# Mutations in a nanobody designed against MraZ

The target was the division/cell wall cluster transcriptional repressor MraZ from Metamycoplasmataceae, possibly one domain of it: MFIGQFERSIDSKNRVVLPPSFKNDLGNIFYLTISSGKKLEIRNVQEFENFVDKIDQNNQLDPNIQKYKRFILARTIKVETDKLGRFLIPENFLKAIAIKKTISFVGMGRIIEIWASENLEMQLDELENDSTIDDLAAEMLKKGYKL

The starting nanobody, numbered sequentially along its chain: QVQLVESGGGLVQPGGSLRLSCAASGSNFSLLIMGWYRQAPGKQRELVAHINIDGSTNYADSVKGRFTISRDNAKNTVYLQMNSLKPEDTAVYYCNEVVLVPDPDSPDGKLVPLSWGQGTQVTVSS

Structure prediction before any mutation:
Amino acid sequence: MFIGQFERSIDSKNRVVLPPSFKNDLGNIFYLTISSGKKLEIRNVQEFENFVDKIDQNNQLDPNIQKYKRFILARTIKVETDKLGRFLIPENFLKAIAIKKTISFVGMGRIIEIWASENLEMQLDELENDSTIDDLAAEMLKKGYKL
Amino acid sequence: QVQLVESGGGLVQPGGSLRLSCAASGSNFSLLIMGWYRQAPGKQRELVAHINIDGSTNYADSVKGRFTISRDNAKNTVYLQMNSLKPEDTAVYYCNEVVLVPDPDSPDGKLVPLSWGQGTQVTVSS
């Protein structure tokens, strides 16, 4: 289970240190995907297989399934950490998240997100306004979400 | 980890063709990046070609235009079609799953194999 937020620098060789608290559940080999919303997603091998298996349970001739599967698979790589716990983020992945200075890892339970740190800060600052997160929670409860 | 078995090597004359096959056992073959490496006598192993999850390919300069990597996910098999073979193509050829690792010399990283099998010998001589 991945939880917490960790800011990291990217070195001149596009290497990033994986947060130590994520090592055990992630392993040293994992999948990195460009997601929507200018973020990357990290899944361990089993979680990525489960993710694709769910997509594959649908009719593979459905154009919406084909679009979604292409969006995920064409934008995914399998990476391995080095002995210092660093992994590579390819340049086009960094461009996709509009990288500026640093990245932030965010544990999301079963997956890890990677954001350009400034983008994550803007998202979190907006939600920390006095009523914003409370209003969101109230609207979700009205629509039948479980909180 | 997937198990990989290479086949299809042999003796061929210069200018000839050969098709290597790599049978994979494992349900996750379609999610692997697959590569072919070779090791010529007295030389280090080198990546010859790789094929990505989405089917896109990349080749070493020494084989571009002559070699074609392909995959058949329904058969859990990757192929290397080798045309216009030259004596310098003589090597043991290895099929591998590859992953992207950091490289101290390049911000693009490098692909490395996760394991090495026995390989299949290709000999190009008259």
């Amino acid at each position: 289970m991945f939880i917490g937020q960790f800011e990291r620098s990217i070195d001149s060789k596009n290497r990033v240190v994986l947060p130590p608290s994520f090592k055990n559940d992630l392993g040293n080999i994992f999948y990195l995907t460009i997601s929507s919303g200018k973020k990357l997603e990290i899944r361990n091998v089993q979680e990525f297989e489960n993710f694709v298996d769910k997509i594959d349970q649908n009719n593979q001739l459905d154009p919406n399934i084909q679009k979604y599967k292409r969006f995920i698979l064409a934008r995914t790589i399998k990476v391995e950490t080095d002995k210092l716990g660093r992994f590579l983020i390819p340049e086009n992945f960094l461009k996709a998240i509009a990288i500026k200075k640093t990245i932030s890892f965010v544990g999301m339970g079963r997956i890890i997100e990677i954001w350009a740190s400034e983008n994550l800060e803007m998202q979190l600052d907006e939600l920390e306004n006095d009523s914003t997160i409370d209003d969101l929670a109230a609207e979700m409860l009205k629509k039948g979400y479980k909180l | 980890q997937v198990q990989l078995v290479e086949s299809g090597g042999g003796l061929v004359q210069p200018g000839g063709s050969l098709r290597l096959s790599c049978a994979a056992s494992g349900s996750n073959f379609s999610l692997l990046i697959m590569g072919w490496y070779r090791q010529a006598p007295g030389k280090q192993r080198e990546l010859v070609a790789h094929i990505n999850i989405d089917g896109s390919t990349n080749y070493a300069d020494s084989v571009k235009g002559r070699f074609t990597i392909s995959r058949d996910n329904a058969k859990n098999t990757v192929y290397l079609q080798m045309n216009s073979l030259k004596p310098e193509d003589t090597a043991v050829y290895y099929c591998n799953e590859v992953v992207l690792v950091p490289d101290p010399d390049s911000p693009d990283g490098k692909l490395v194999p996760l394991s090495w099998g026995q390989g299949t010998q290709v000999t190009v001589s008259s």

All structures and effects on binding were computed rather than measured.

## V99I/D108T/V112A

The V99I/D108T/V112A variant was predicted to bind far worse than the starting sequence and was dropped. In the binder's CDR3, Val99 had rested against target Lys78, while Asp108 and Val112 only grazed target Leu88 and Glu80. The variant could not be placed reliably on MraZ, and no single mutation could be blamed.

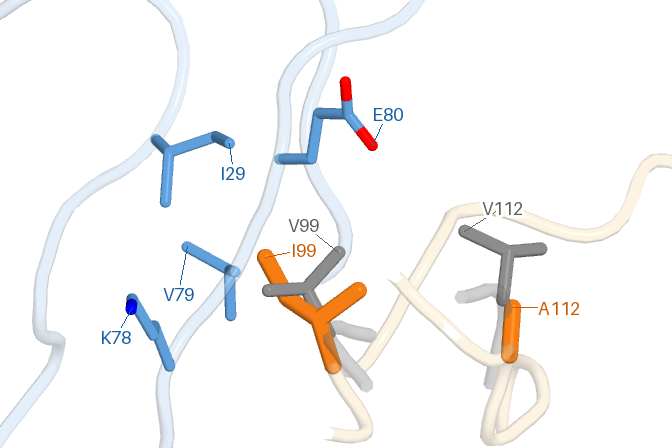
V99I and V112A near target Ile29, Lys78, Val79 and Glu80, with old side chains gray, new ones orange and target residues blue. These views use one predicted model apiece and draw its polar contacts as dashes; the description keeps to bonds found in a majority of the models.

## L31F/P107E/D108N

With L31F/P107E/D108N included, the binder was expected to fall far short of the parent sequence. Its CDR1 Leu31 had nestled against target Phe48, Glu49 and Val52, with a backbone hydrogen bond to target Tyr31. Its Pro107 had met the target's Lys13–Asn14 loop. Altering both sites along with Asp108 left no dependable model of the complex.

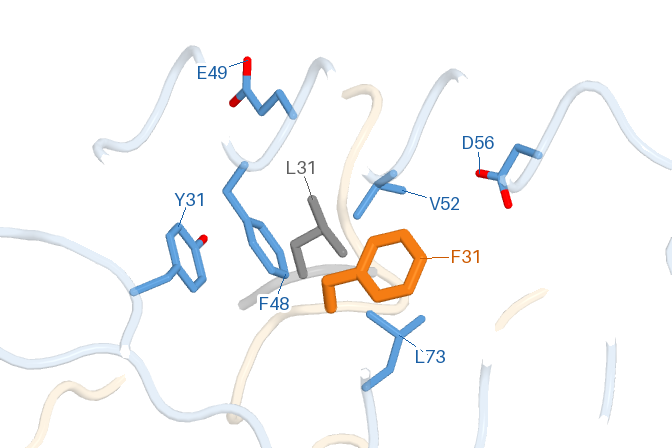
L31F among target Tyr31, Phe48, Glu49 and Val52.

## D108G

The binder was changed by D108G alone, and a severe impairment of binding was predicted. Asp108 had only brushed target Leu88, yet the glycine variant found no convincing position on the target. So faint a contact did not explain the loss. Glycine frees the backbone, and it may have loosened CDR3.

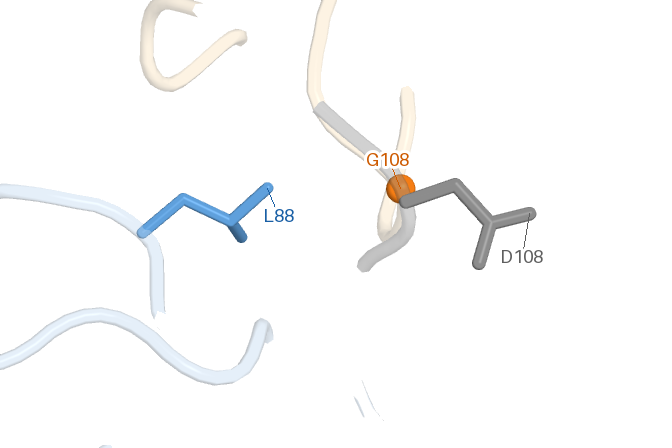
D108G near target Leu88.

## V99M

Following V99M, the binder was predicted to hold the target much less tightly. Binder Val99 had lain against Lys78 on a target strand, and with methionine the binding arrangement became uncertain. Valine is compact and favors an extended backbone, so a longer, more flexible side chain may have fitted poorly beside that strand.

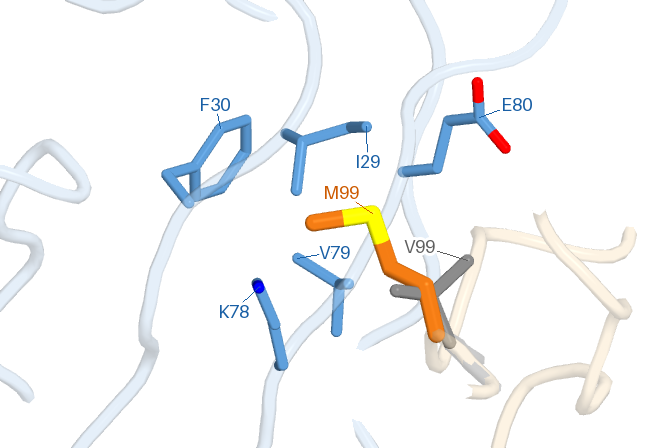
V99M near target Ile29, Lys78, Val79 and Glu80, with the variant laid onto the earlier design's pose.

## V101I/S106D/L114I

The binder with V101I/S106D/L114I was a far weaker predicted hit than the parent sequence. Within CDR3, Val101 and Ser106 had lightly touched target Glu80 and Lys13, and Leu114 had leaned on target Ile29. Although two mutations were conservative, no trustworthy complex emerged, and their individual effects could not be separated.

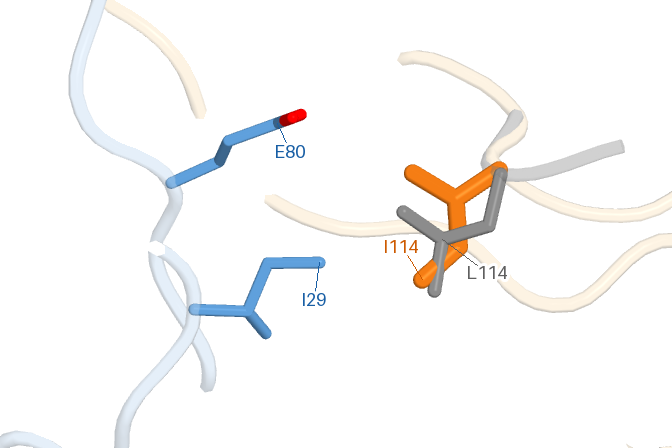
L114I near target Ile29 and Glu80.

## V101S

Here V101S raised predicted binding greatly, and the variant became the parent sequence. Binder Val101 had hardly reached target Glu80, whereas serine sat against it and formed a hydrogen bond. A small hydroxyl side chain suits a carboxylate neighbor, although either the new bond or the removal of valine's bulk could have been responsible.

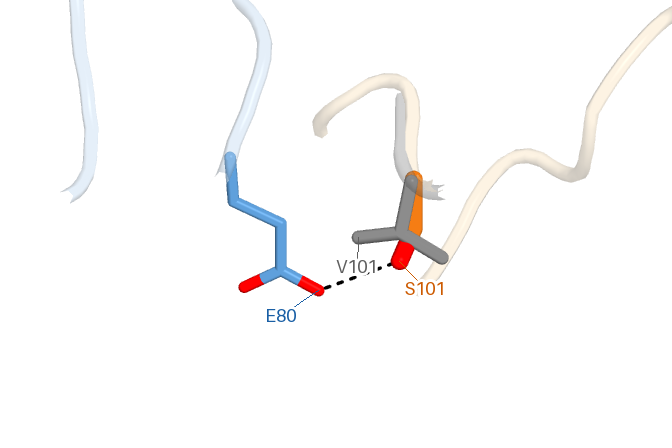
V101S beside target Glu80.

## S101A

The S101A variant showed no real gain or loss in predicted binding, so Ser101 stayed. Alanine gave up the hydrogen bond and close contact with target Glu80, and binder Leu100 lost touch with target Val79. The bond therefore appeared dispensable. Small size, which serine and alanine share, was the likelier advantage over valine.

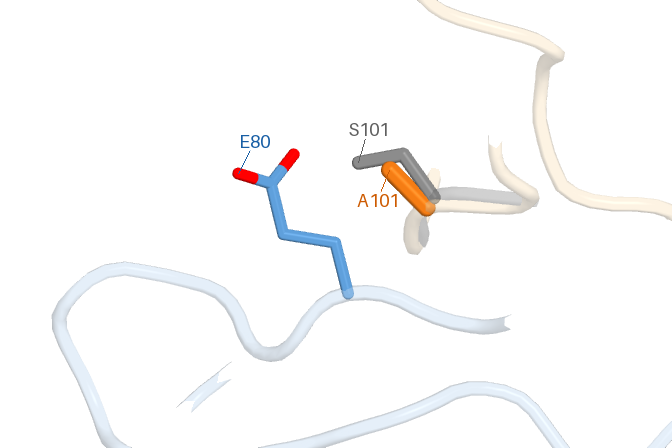
S101A beside target Glu80.

## L100I

With L100I included, the binder was expected to track the parent sequence closely, and leucine was retained. Both residues made backbone-to-backbone hydrogen bonds with target Lys78 and Glu80 and contacted target Leu88. Isoleucine simply exchanged target Val79 for Ile77. Such strand pairing uses main-chain atoms, which probably explained why either hydrophobic side chain served.

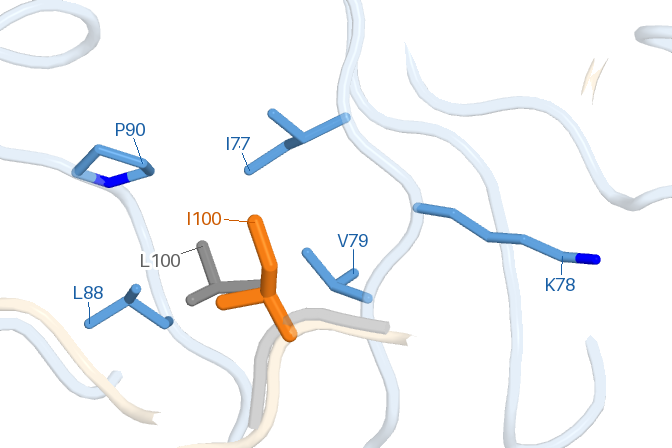
L100I among target Ile77, Lys78, Val79 and Leu88.

## N28Y/P107T/G109M

The binder was changed by N28Y/P107T/G109M, and its modelled binding was heavily impaired. CDR1 Asn28 had rested against target Glu49, while in CDR3 Pro107 had engaged target Lys13 and Asn14 and Gly109 had skimmed target Leu88. The variant had no reliable placement. Added bulk or altered loop shape might have contributed, but neither was isolated.

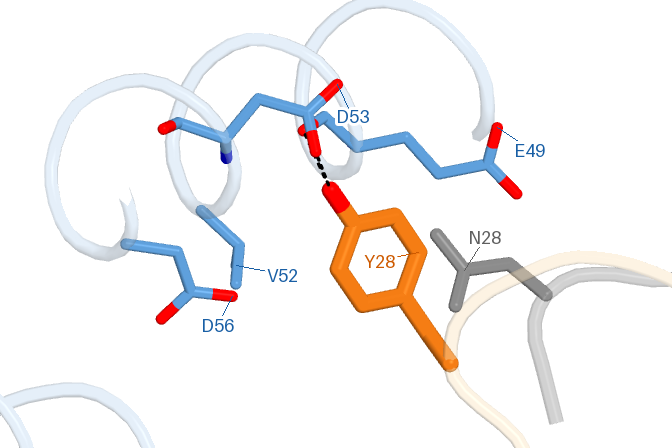
N28Y near target Glu49, Val52, Asp53 and Asp56.

## S106Q

Following S106Q, the binder was expected to bind much less tightly. Ser106 had only grazed target Lys13, and glutamine made no lasting contact. Next door, binder Pro107 lost its hold on target Lys13 and Asn14, including the backbone hydrogen bond to Asn14.

New contacts from binder Leu100 to target Ile77 and from the backbone of binder Pro104 to target Lys13 did not compensate. A nearly contact-free residue had apparently helped position its neighbor.

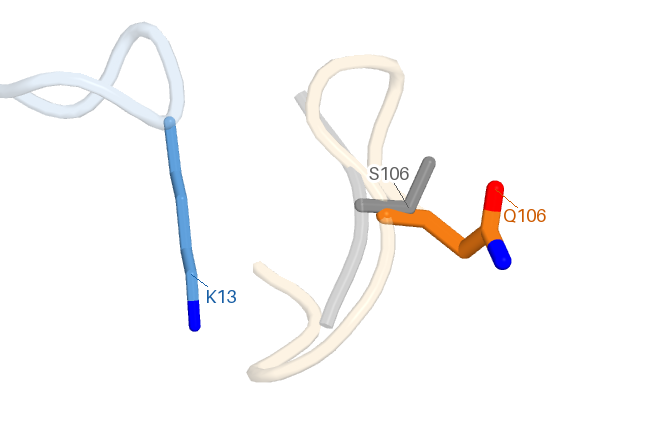
S106Q near target Lys13.

## L31I/I53Q/D105G

The binder with L31I/I53Q/D105G was a weaker predicted hit than the parent sequence. Binder Ile31 kept leucine's contacts with the target helix but touched target Tyr31 without the backbone hydrogen bond. In CDR2, Gln53 kept target Leu73 and lost Tyr31. Position 105 stayed marginal to target Lys13, and binder Leu100 gained target Ile77. Poorer engagement of Tyr31 was a plausible cause, shared between two mutations.

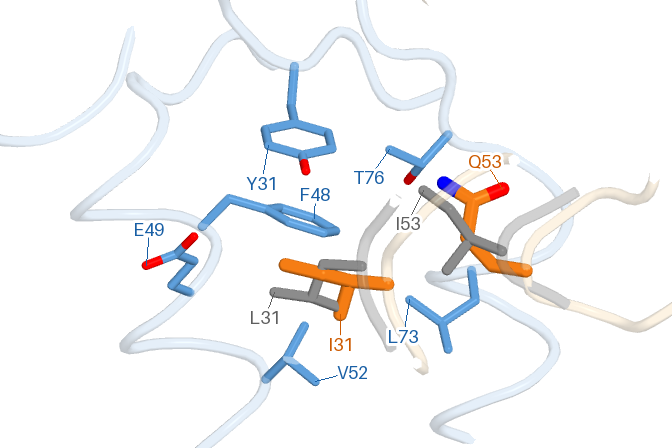
L31I and I53Q near target Tyr31, Phe48, Glu49, Val52 and Leu73.

## V99I/P104A/S106P

Here V99I/P104A/S106P lowered predicted binding sharply. Binder Ile99 added target Val79 to its Lys78 and Glu80 contacts, but positions 104 and 106 shifted from the vicinity of target Lys13 toward Leu88. Binder Pro102 reached target Glu80 as Ser101 let go of it, and binder Ile53 lost target Tyr31. Removing one proline and adding another may have reshaped CDR3, though no mutation was singled out.

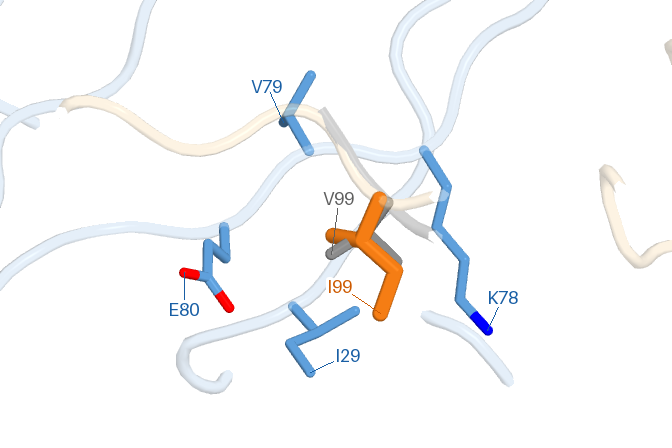
V99I near target Ile29, Lys78, Val79 and Glu80.

## P107Y

The P107Y variant was predicted to bind far worse and was dropped. Proline had fitted against target Lys13 and Asn14, with a backbone hydrogen bond to the latter, while tyrosine found no consistent partner. Binder Ser101 also released target Glu80. Binder Val99, Pro102 and Pro104 picked up target Val79, Glu80 and Lys13, respectively, without making up the loss. Proline's rigid ring probably held this turn against the target loop.

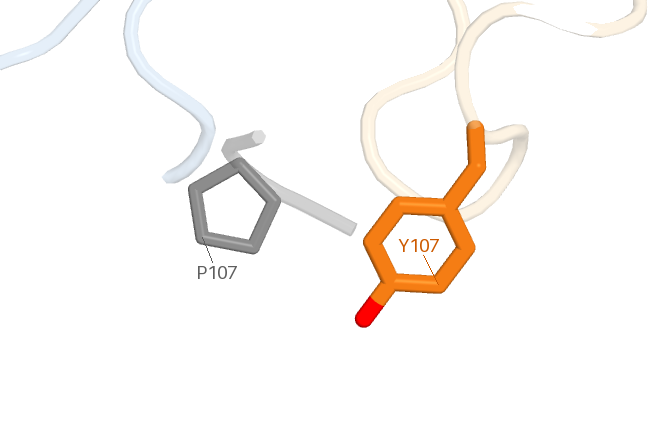
P107Y with the old binder laid onto the new pose and no target residue close enough to be drawn.

## L31M

With L31M included, the binder was expected to underperform the parent sequence. Methionine preserved the backbone hydrogen bond to target Tyr31 and the contacts with target Phe48, Glu49 and Val52, so the contacts did not explain the decline. Branched leucine may have filled the site more snugly.

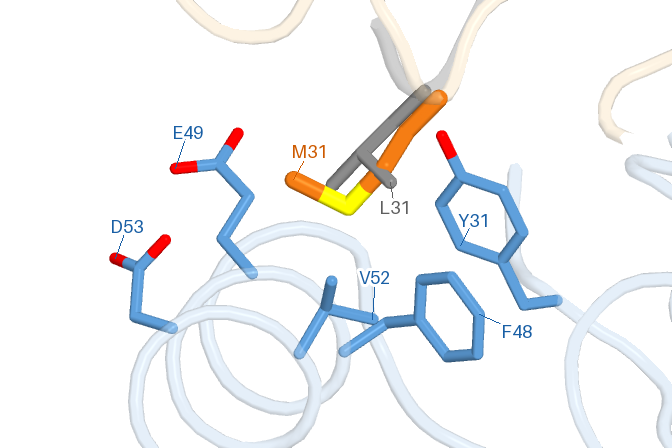
L31M among target Tyr31, Phe48, Glu49 and Val52.

## L31F

The binder was changed by L31F, now alone, and a large impairment was predicted. Phenylalanine kept the backbone bond to target Tyr31 and the contacts with target Glu49 and Val52, but lost target Phe48. Its flat ring probably could not settle where leucine had. Together with methionine, it suggested that shape mattered here beyond hydrophobicity.

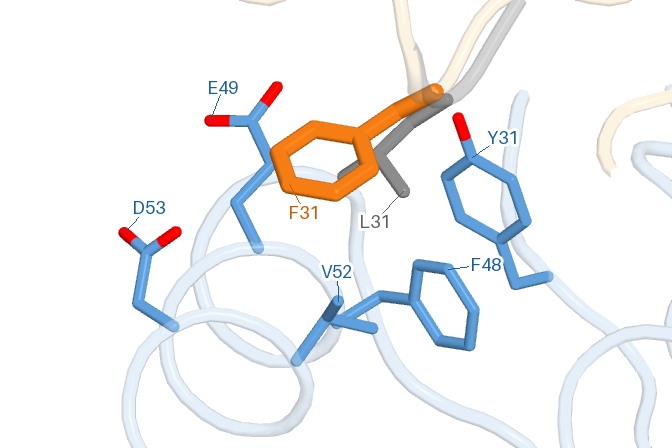
L31F among target Tyr31, Phe48, Glu49 and Val52.

## S30R

Following S30R, the binder was predicted to bind more tightly, and this became the parent sequence. CDR1 Ser30 had made no sustained contact, whereas arginine formed salt bridges with target Asp53 and Asp56. These acids lie about a turn apart on a helix, and a long, positively charged side chain could reach both, which likely accounted for the gain.

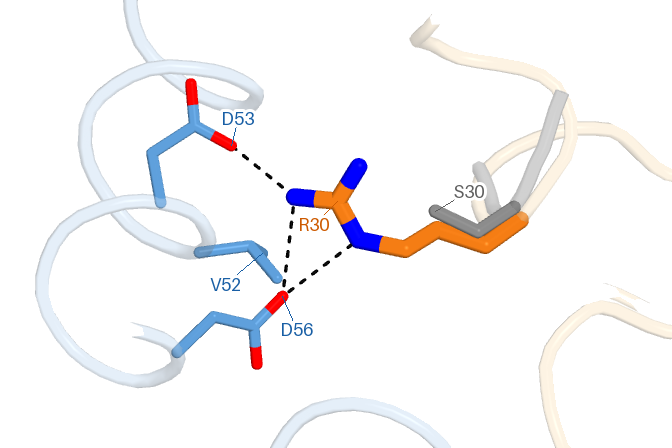
S30R near target Val52, Asp53 and Asp56.

## L32S/I53L/L111W

The binder with L32S/I53L/L111W was a stronger predicted hit and replaced the parent sequence. In CDR1, Ser32 gave up leucine's faint contact with target Lys78. In CDR2, Leu53 kept target Tyr31 and Leu73 and added Thr76, while its neighbor Asp54 gained target Leu73.

In CDR3, Trp111 reached target Ile77 where leucine had made no regular contact, although binder Leu100 lost target Val79. Broader nonpolar packing plausibly helped, but the credit belonged to the three mutations together.

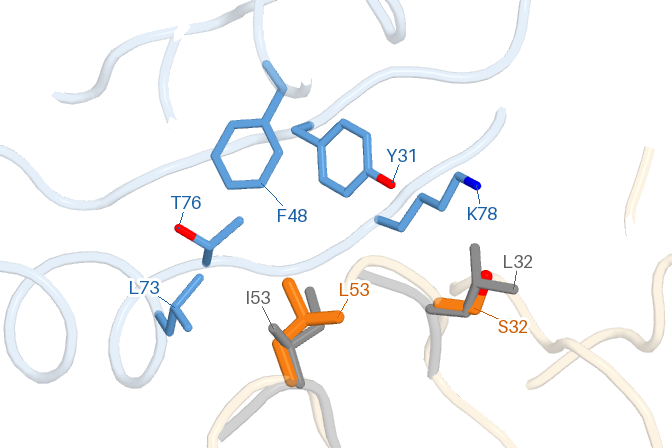
I53L and L32S near target Tyr31, Leu73, Thr76 and Lys78.

## L31S/L53K/G109S

Here L31S/L53K/G109S lowered predicted binding drastically, leaving no credible arrangement on the target, and the variant was discarded. Binder Leu31 and Leu53 had covered a largely hydrophobic patch including target Tyr31, Phe48, Val52 and Leu73. Small, polar serine and charged lysine seemed poor partners for it, although replacing binder Gly109, near target Leu88, could also have contributed.

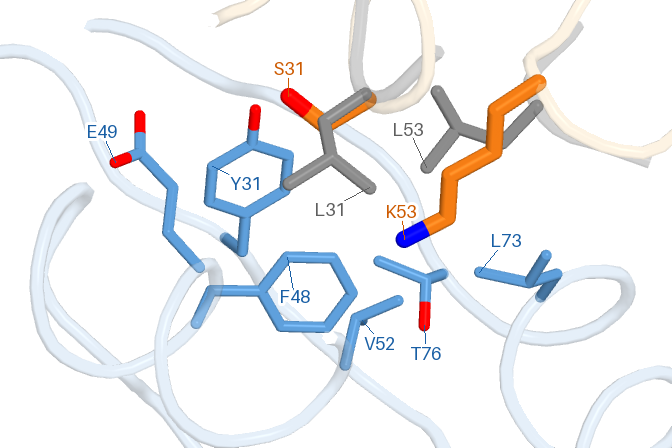
L53K and L31S near target Tyr31, Phe48, Val52 and Leu73, with the variant laid onto the earlier design's pose.

## The best design

The best design carried S30R/L32S/I53L/V101S/L111W. It was predicted to bind far better than the starting nanobody, with a confidently modelled interface.

Its sequence was: QVQLVESGGGLVQPGGSLRLSCAASGSNFRLSIMGWYRQAPGKQRELVAHINLDGSTNYADSVKGRFTISRDNAKNTVYLQMNSLKPEDTAVYYCNEVVLSPDPDSPDGKWVPLSWGQGTQVTVSS

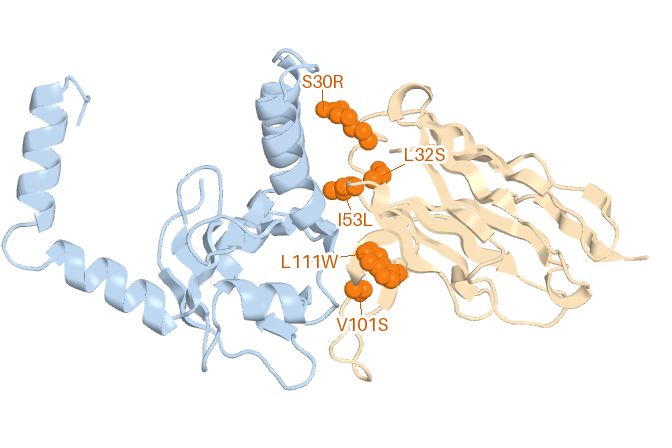
The whole final complex, with the target pale blue, the binder pale orange and side chains that differ from the start as orange spheres.

## What MraZ wants from a binder

Along the target strand from Ile77 to Glu80, the predictions favored CDR3 backbone pairing through leucine or isoleucine at binder position 100, flanked by valine at 99 and small serine or alanine at 101. Binder Glu97 supplied a salt bridge to target Lys78. Binder Pro102 met target Arg15, Asp82 and Phe87, and binder Leu114 met target Ile29, though none of these three was tested alone.

Around target Tyr31 and the adjoining helix, the predictions favored leucine at binder position 31 and arginine at 30, facing target Asp53 and Asp56. Leucine at 53 and tryptophan at 111 belonged to the best combination, covering target Leu73 and Ile77, respectively.

At the target's Lys13–Asn14 loop, they favored keeping binder Pro107 with its neighbors Ser106 and Asp108, which seemed to support the turn despite little contact of their own. The changes to avoid were methionine or phenylalanine at binder position 31, methionine at 99, glutamine at 106, tyrosine at 107 and glycine at 108. Polar replacements at 31 and 53 also fared poorly in the predictions, though only in combinations.